# Nanobody replacements against a Silvimonas anti-anti-sigma factor

Target, an anti-anti-sigma factor from Silvimonas (possibly one domain of it): MQAILELAQPVAHIRLAGHFTWEGQRSFRQVTQDMLGHADIEAIHFDLARVESMDSTALGMLLLLHERAPGRAIVLHGLRADIREMVDIANTGGIFELR

Starting nanobody, numbered sequentially along the chain: QVQLVESGGGLVQAGGSLRLSCAASGRTDGVKATGWFRQAQGKEREFVATINDNGTIIYYTNSVKGRFTISRDDATNTVYLQMNSLKPEDTAIYYCAATLNGNSYYWRGSGAYDYWGQGTQVTVSS

In silico complex, binder last:
């Protein structure tokens, strides 16, 4: 999985491409840990339009990011319809905003 | 030990586009990020954009996001700034800068940058 962070405060944009699964953990962690080093981020926007697959490991990584970034909105963009349905079912309490 | 040469500046009408280039030469293997700063007449030098050595971390100042795009070409050791929808307030001398500091926390500050180009003038007329 490829991950690219584009930061323009107070918003971080993270583009993901490929398989958002266990194999993507390193790439995801590298960009999110860099982003979390900046205290003035209020929202995190994930562009997922190029994500080919997504599993429960990816959901776990997003949930962990939410716990480590309290008070910061997490917005997920461009999910393919089948993946979006899976995320909607898992998104109890509205932790993520789906667009 | 790192030389930076900017090019692509000039005069353009508001709403127009320019592409700045920053060609790096010398001992570039220690460079962690390359970026652009600008200084308008009578103002302090301000951060514009920076990109890390493998292109995975990109920062922009808010006033240019959505209009400017920073990119790199590893084959030529060149960093580009594509400037679209230019406004008169973008008028400035644009400086390329390179840092050996791997801590991205500091990359928005000019003090983190070890090497600087001579600058290229960008003038946006109304």
């Amino acid at each position: 999985m490829q991950a690219i962070l584009e930061l323009a405060q107070p918003v971080a944009h993270i583009r993901l491409a490929g398989h958002f699964t266990w194999e993507g953990q390193r790439s995801f962690r590298q960009v999110t840990q860099d982003m979390l080093g900046h205290a003035d981020i209020e929202a995190i926007h994930f562009d997922l339009a190029r994500v080919e697959s997504m599993d429960s490991t990816a959901l776990g990584m997003l949930l962990l990011l939410h716990e480590r970034a309290p008070g910061r909105a997490i917005v997920l963009h461009g999910l393919r319809a089948d993946i979006r349905e899976m995320v909607d079912i898992a998104n109890t309490g509205g932790i993520f905003e789906l667009r | 030990q790192v030389q930076l040469v900017e090019s692509g500046g000039g005069l353009v009408q508001a709403g127009g586009s320019l592409r700045l280039s920053c060609a790096a030469s010398g001992r570039t293997d220690g460079v962690k990020a390359t970026g652009w700063f600008r200084q308008a007449q009578g103002k302090e030098r301000e951060f514009v954009a920076t990109i890390n050595d493998n292109g995975t971390i990109i920062y922009y100042t808010n006033s240019v996001k959505g209009r400017f795009t920073i990119s790199r070409d590893d084959a030529t050791n060149t960093v580009y700034l594509q400037m679209n929808s230019l406004k008169p307030e973008d008028t400035a001398i644009y400086y390329c800068a390179a840092t050996l500091n791997g801590n991205s926390y500091y990359w928005r500050g000019s003090g983190a940058y070890d090497y600087w180009g001579q600058g290229t003038q960008v003038t946006v007329s109304s």

All structures and outcomes here are computed predictions, and none has been confirmed by experiment.

## The CDR2 strand

Q: In round 1, with the starting design as the reference, how does the binder's I58→W affect recognition of the target?

A: Predicted recognition suffers greatly. I58, in CDR2, pairs its backbone with the target's strand at L5 and L7 and rests against E6. With tryptophan, no reliable pose emerges, perhaps because its bulky rings keep the strands apart.

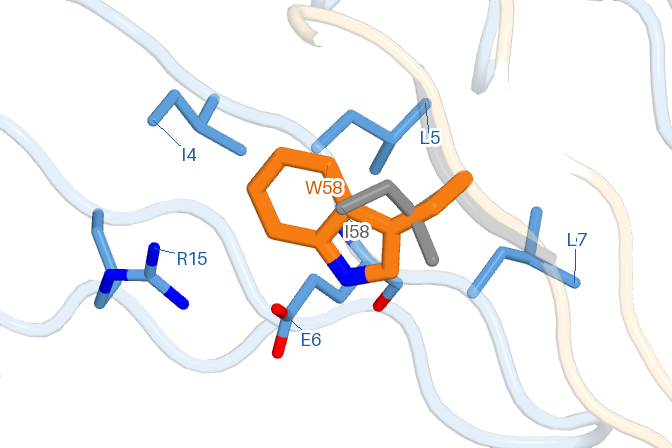
I58→W overlaid on the reference pose near target L5, E6 and L7, with the old side chain gray, the new one orange and target residues blue. These views use one predicted model apiece and draw its polar contacts as dashes; the text follows the consensus of the predictions, so the two can differ.

Q: Is I57→D, in round 2, likely to hurt the interaction?

A: Yes, it is predicted to hurt badly. The binder's I57 lies against target L5 and the helix residues V31 and D34. Aspartate gives no dependable pose, probably because it puts a negative charge beside D34 and two hydrophobic side chains.

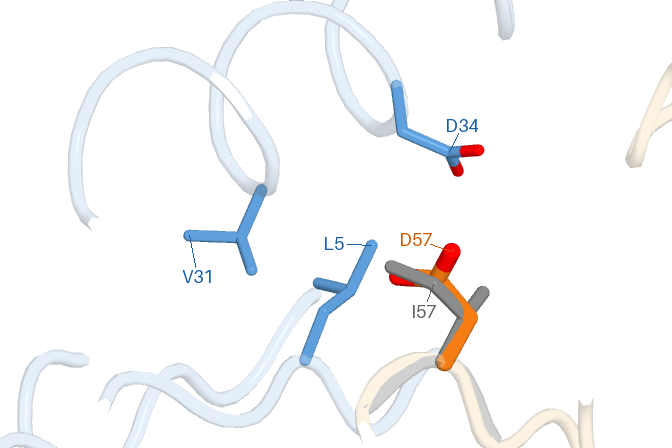
I57→D overlaid on the reference pose, with target L5, V31 and D34.

Q: What does round 3's Y59→P do to complex formation?

A: Complex formation is predicted to be strongly disfavoured. The binder's Y59 touches target L7 and H38 and hydrogen-bonds to D34 and H38. The variant has no trustworthy pose. Proline cannot make those bonds, and its constrained backbone may distort the pairing strand.

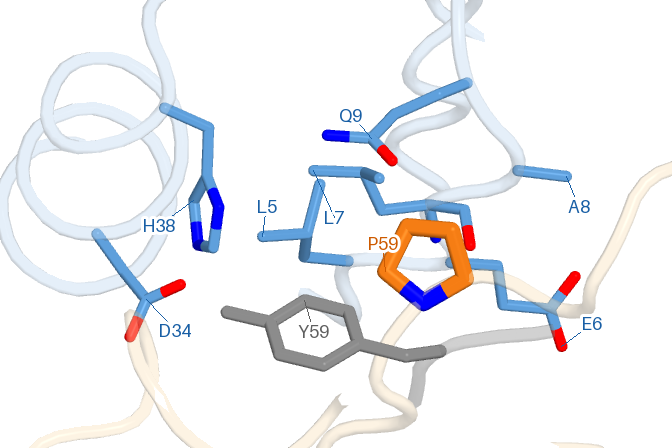
Y59→P overlaid on the reference pose, with target L7, D34 and H38.

Q: Do I57→V and Y59→K together impair binding in round 4?

A: Yes, predicted binding is severely impaired, and no convincing pose remains. Valine offers less surface to target L5, V31 and D34, while lysine puts a flexible, charged chain where a ring met L7 and H38. Either could be responsible.

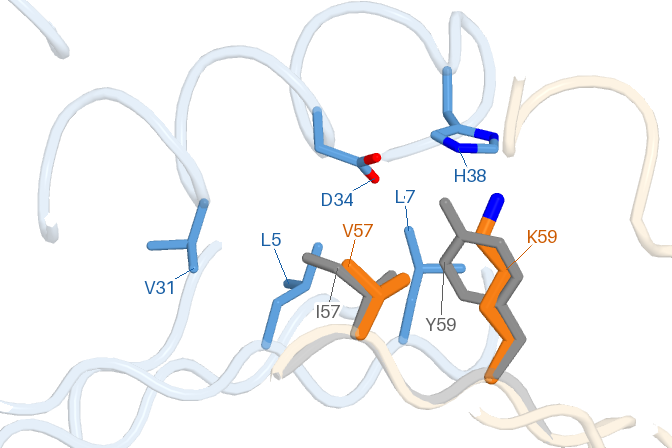
I57→V and Y59→K overlaid on the reference pose, with target L5, L7, V31, D34 and H38.

## CDR2 and CDR3 together

Q: Is there any binding benefit from Y59→S with G111→S in round 5?

A: Yes, a predicted benefit, and this variant becomes the reference. The binder's S59 gives up the tyrosine's contacts and hydrogen-bonds to the backbone of target L7. Binder S104, already bonded to target D34, gains a bond to H38, while I57 leaves target V31. Position 111, in CDR3, has no lasting target contact before or after. The smaller residue at 59 may let S104 reach H38, but neither replacement can be credited alone.

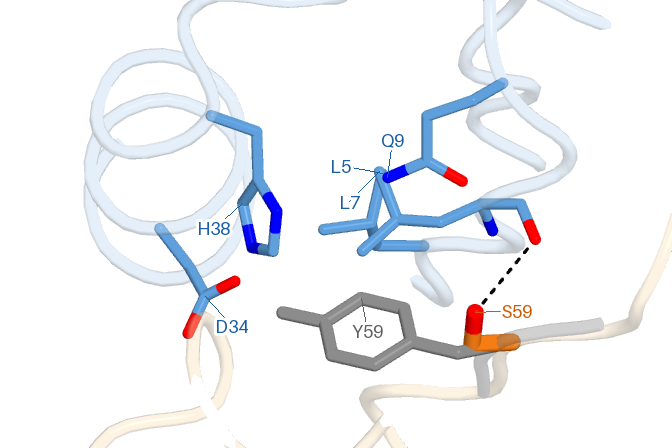
Y59→S, with target L7, D34 and H38.

Q: How does recognition respond to T56→L and I57→Y in round 6?

A: Predicted recognition falls sharply. In CDR2, T56 makes a backbone bond with target L5, and I57 now leans on D34. The variant finds no reliable pose. Two larger side chains may crowd the space between the target's strand and helix, though their effects cannot be separated.

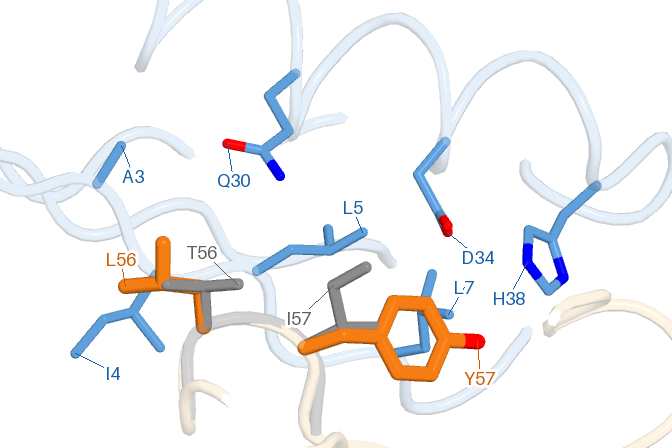
T56→L and I57→Y overlaid on the reference pose, with target L5, Q30 and D34.

Q: Are I58→L and R108→A, in round 7, likely to harm the interaction?

A: Yes, the predicted harm is large, with no dependable pose. Leucine lacks the β-branching that suits the binder's I58 to pairing with target L5 and L7. R108, in CDR3, only grazes target Q9 in this reference, but alanine removes a positive charge that reaches target D40 in the starting design. Either loss might matter.

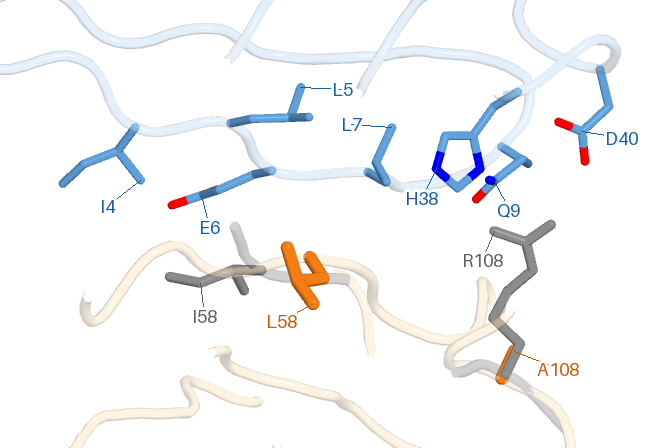
I58→L and R108→A overlaid on the reference pose, with target L5, E6, L7, Q9 and D40.

Q: What is expected for complex formation with I58→Q and Y105→I in round 8?

A: It is predicted to be heavily disfavoured, and the pose becomes uncertain. Glutamine puts a flexible, polar chain at the binder's strand position beside target E6. Y105, in CDR3, only brushes target G37 and H38, so position 58 is the likelier cause, though the pair does not prove it.

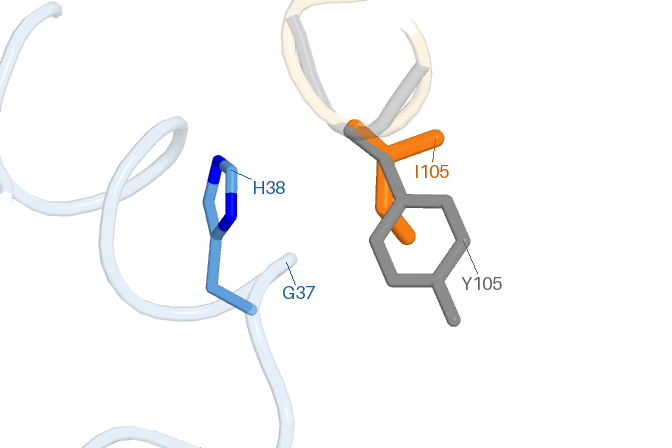
Y105→I overlaid on the reference pose, with target G37 and H38.

## The CDR3 loop

Q: Does G109→N impair binding in round 9?

A: No, it improves predicted binding and is carried forward. Neither residue keeps in contact with the target, although the binder's framework residue Y60 now rests against target E6. The contacts do not really explain the gain; replacing a flexible glycine may steady the loop.

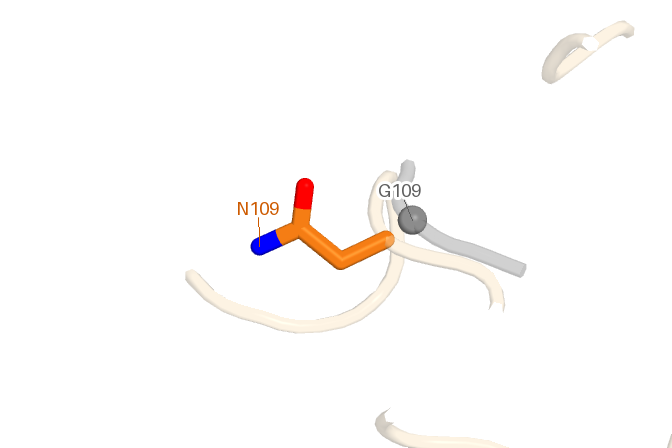
G109→N, with no target residue near enough to be drawn.

Q: Does round 10 bring any binding benefit from S104→N and R108→K?

A: None, as the pair is a large predicted liability with no credible pose. The binder's S104 hydrogen-bonds to target D34 and H38, and R108 here touches and hydrogen-bonds to Q9. Both replacements are polar, but asparagine is longer than serine and lysine has fewer donors than arginine, so either may miss its partners.

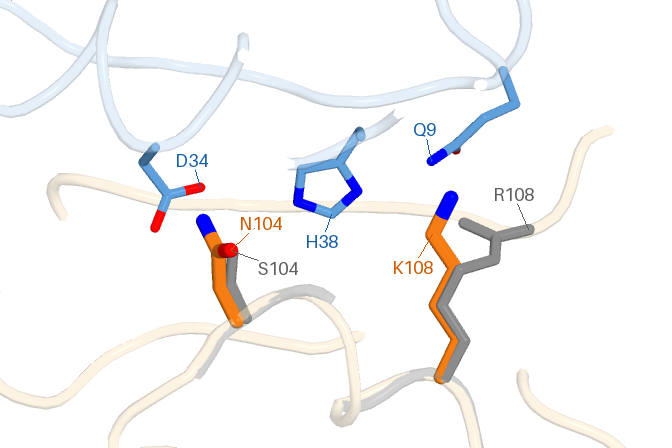
S104→N and R108→K overlaid on the reference pose, with target Q9, D34 and H38.

Q: What effect does Y105→V have on recognition in round 11?

A: Predicted recognition improves, making this the new reference. The binder's valine sits against target H38, as the tyrosine does in the preceding design, and Y60 loses its contact with target E6. A compact side chain apparently suffices here, but the contacts do not show why it does better.

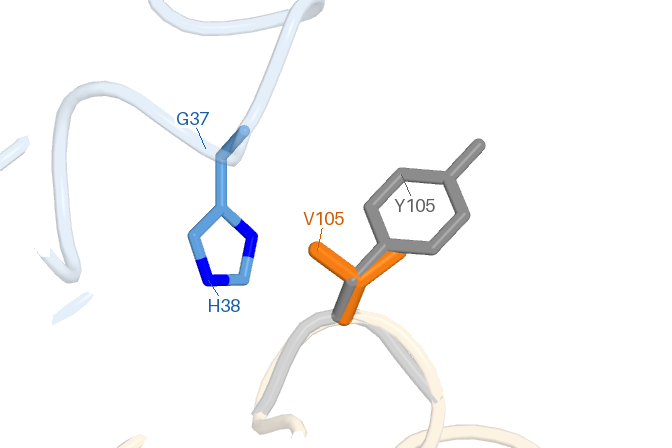
Y105→V, with target G37 and H38.

Q: Would S104→G hurt the interaction in round 12?

A: Yes, severely, according to the prediction, which yields no reliable pose. Glycine removes the binder hydroxyl that bridges target D34 and H38, and it may loosen the loop too. As a lone replacement, it suggests that this serine is an anchor.

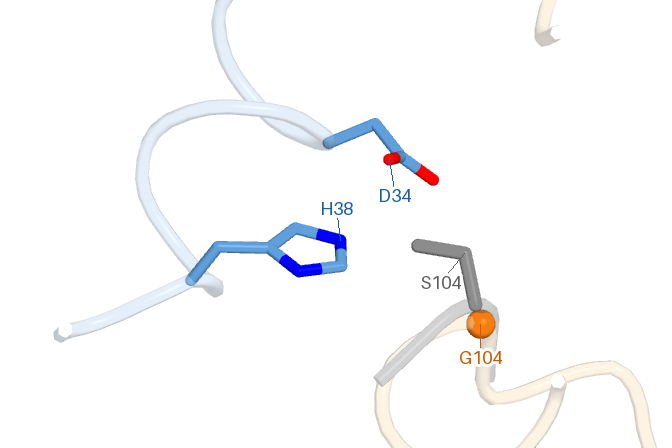
S104→G overlaid on the reference pose, with target D34 and H38.

## Facing the target's strand and helix

Q: How does I57→E bear on complex formation in round 13?

A: The complex is predicted to be strongly disfavoured, with no settled pose. The binder's I57 lies against target D34, so glutamate probably meets the same repulsion as aspartate in round 2, despite its extra length.

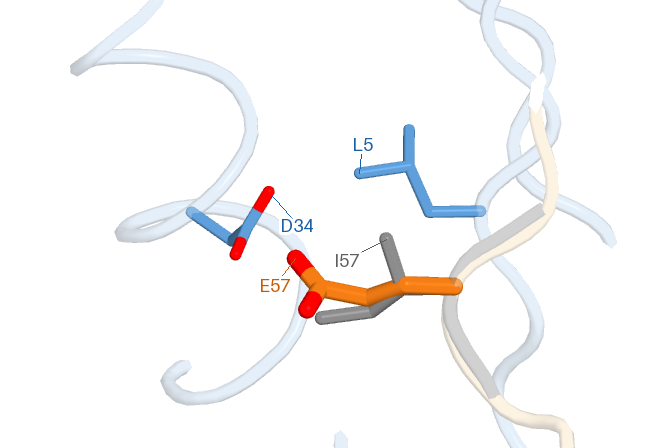
I57→E overlaid on the reference pose, with target L5 and D34.

Q: Do I57→F and I58→L impair binding in round 14?

A: No, predicted binding is about the same, and the reference stays. The binder's F57 keeps target D34 and also reaches L5, L7 and H38. L58 retains the backbone bonds and the E6 contact. In the framework, Y60 regains target E6, while K65 loses its hydrogen bond to target H13. Wider contact brings no net gain. Leucine can evidently be accommodated at 58, which casts some suspicion on R108→A in round 7, although the surroundings differ.

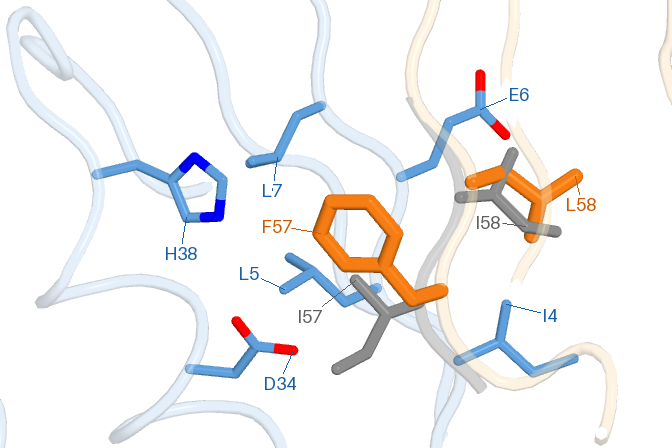
I57→F and I58→L, with target L5, E6, L7, D34 and H38.

Q: Is there a binding benefit from T56→I with S59→Y in round 15?

A: Yes, a benefit is predicted, and both enter the reference. The binder's I56 keeps the backbone bond to target L5 and adds contact with Q30 on the helix. Whereas S59 hardly reaches target L7, the restored Y59 lies against L7, Q9 and H38 and hydrogen-bonds to Q9, a different partner from those it starts with. Binder V105 also gains target G37, and R108 forms a salt bridge with D40. The two replacements share the credit.

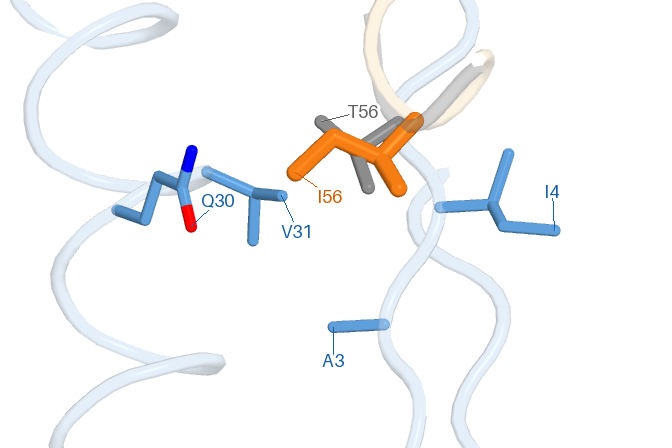
T56→I, with target A3, I4, Q30 and V31.

Q: What does Y59→F do to recognition in round 16?

A: Predicted recognition suffers, and the tyrosine stays. The binder's ring still meets target L7 and H38 but loses Q9. Binder I57 gains target L5 and V31, yet V105 leaves G37 and H38, and the R108 salt bridge to D40 disappears. Only a hydroxyl is removed, so its bond to Q9 probably helps seat the ring and the nearby CDR3.

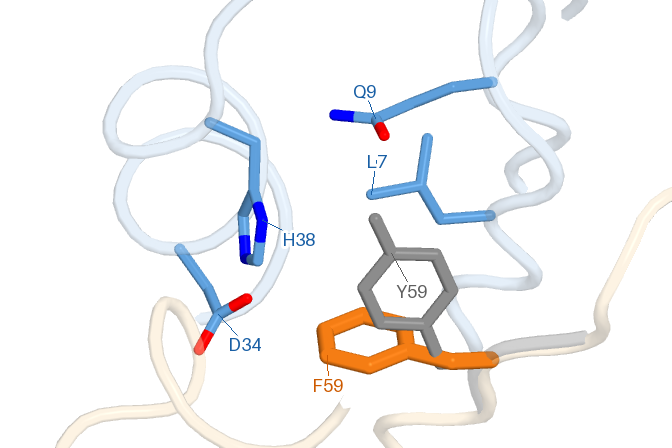
Y59→F, with target L7, Q9, D34 and H38.

Q: Are I57→S and R108→L likely to hurt the interaction in round 17?

A: Yes, the predicted damage is large. The binder's S57 hydrogen-bonds to target D34 instead of resting against it. L108 cannot form the salt bridge with target D40 and only skims Q9. Binder Y59 abandons target Q9 and bonds to D34. The new bonds apparently fail to offset the losses, though the blame cannot be divided.

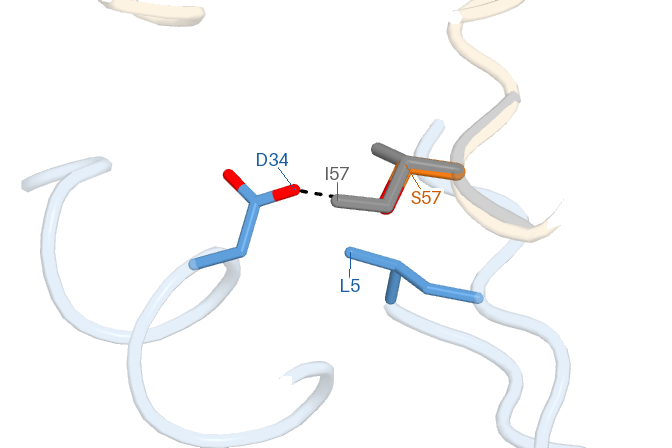
I57→S, with target L5 and D34.

## The CDR1 loop

Q: What does the binder's G30→S mean for complex formation in round 18?

A: It is predicted to leave complex formation essentially unaffected, and is not kept. Neither residue at this CDR1 position makes a lasting target contact, which fits the lack of effect.

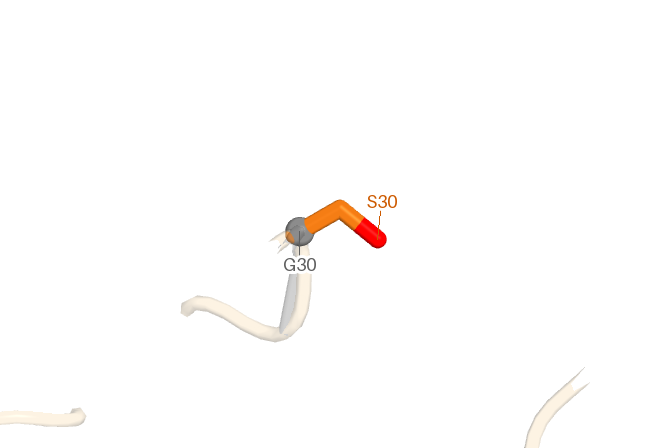
G30→S, with no target residue near enough to be drawn.

## What this target wants

The best design is the reference from round 15: QVQLVESGGGLVQAGGSLRLSCAASGRTDGVKATGWFRQAQGKEREFVATINDNGIIIYYTNSVKGRFTISRDDATNTVYLQMNSLKPEDTAIYYCAATLNGNSVYWRNSSAYDYWGQGTQVTVSS

It carries T56→I, Y105→V, G109→N and G111→S, with Y59 restored. Its interface is modelled with confidence, and its predicted binding is far better than the start's.

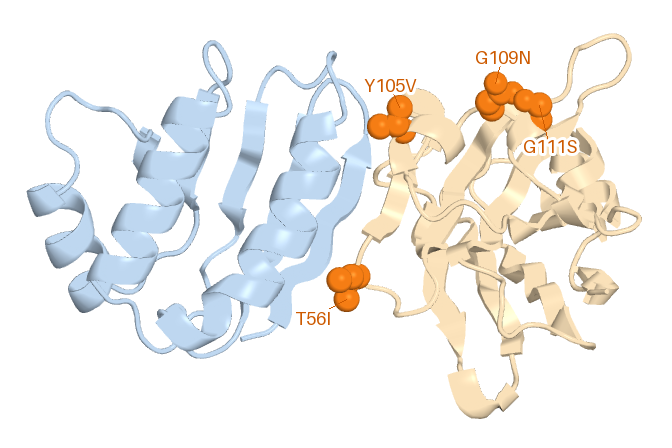
The whole final complex, with the target pale blue, the binder pale orange and side chains that differ from the start as orange spheres.

The predictions favor a binder whose backbone at 56, 58 and 60 pairs with target L5 and L7, with K65 meeting target A8 and H13 alongside. Isoleucine suits binder positions 56, 57 and 58, against target Q30, D34 and E6 respectively, and F57 with L58 is a tolerated alternative. At 59, tyrosine beats phenylalanine, apparently by bonding to target Q9, although serine is workable in an earlier setting.

In CDR3, the predictions favor serine at 104 to bridge target D34 and H38, and a compact valine at 105 against G37 and H38. Arginine at 108 pairs with target D40; every variant lacking it fares much worse, though each also carries another replacement. N109 helps without steady target contact, while S111's own contribution is unknown.

The clearest things to avoid in the binder are an acidic residue at 57, tryptophan at 58, proline at 59 and glycine at 104.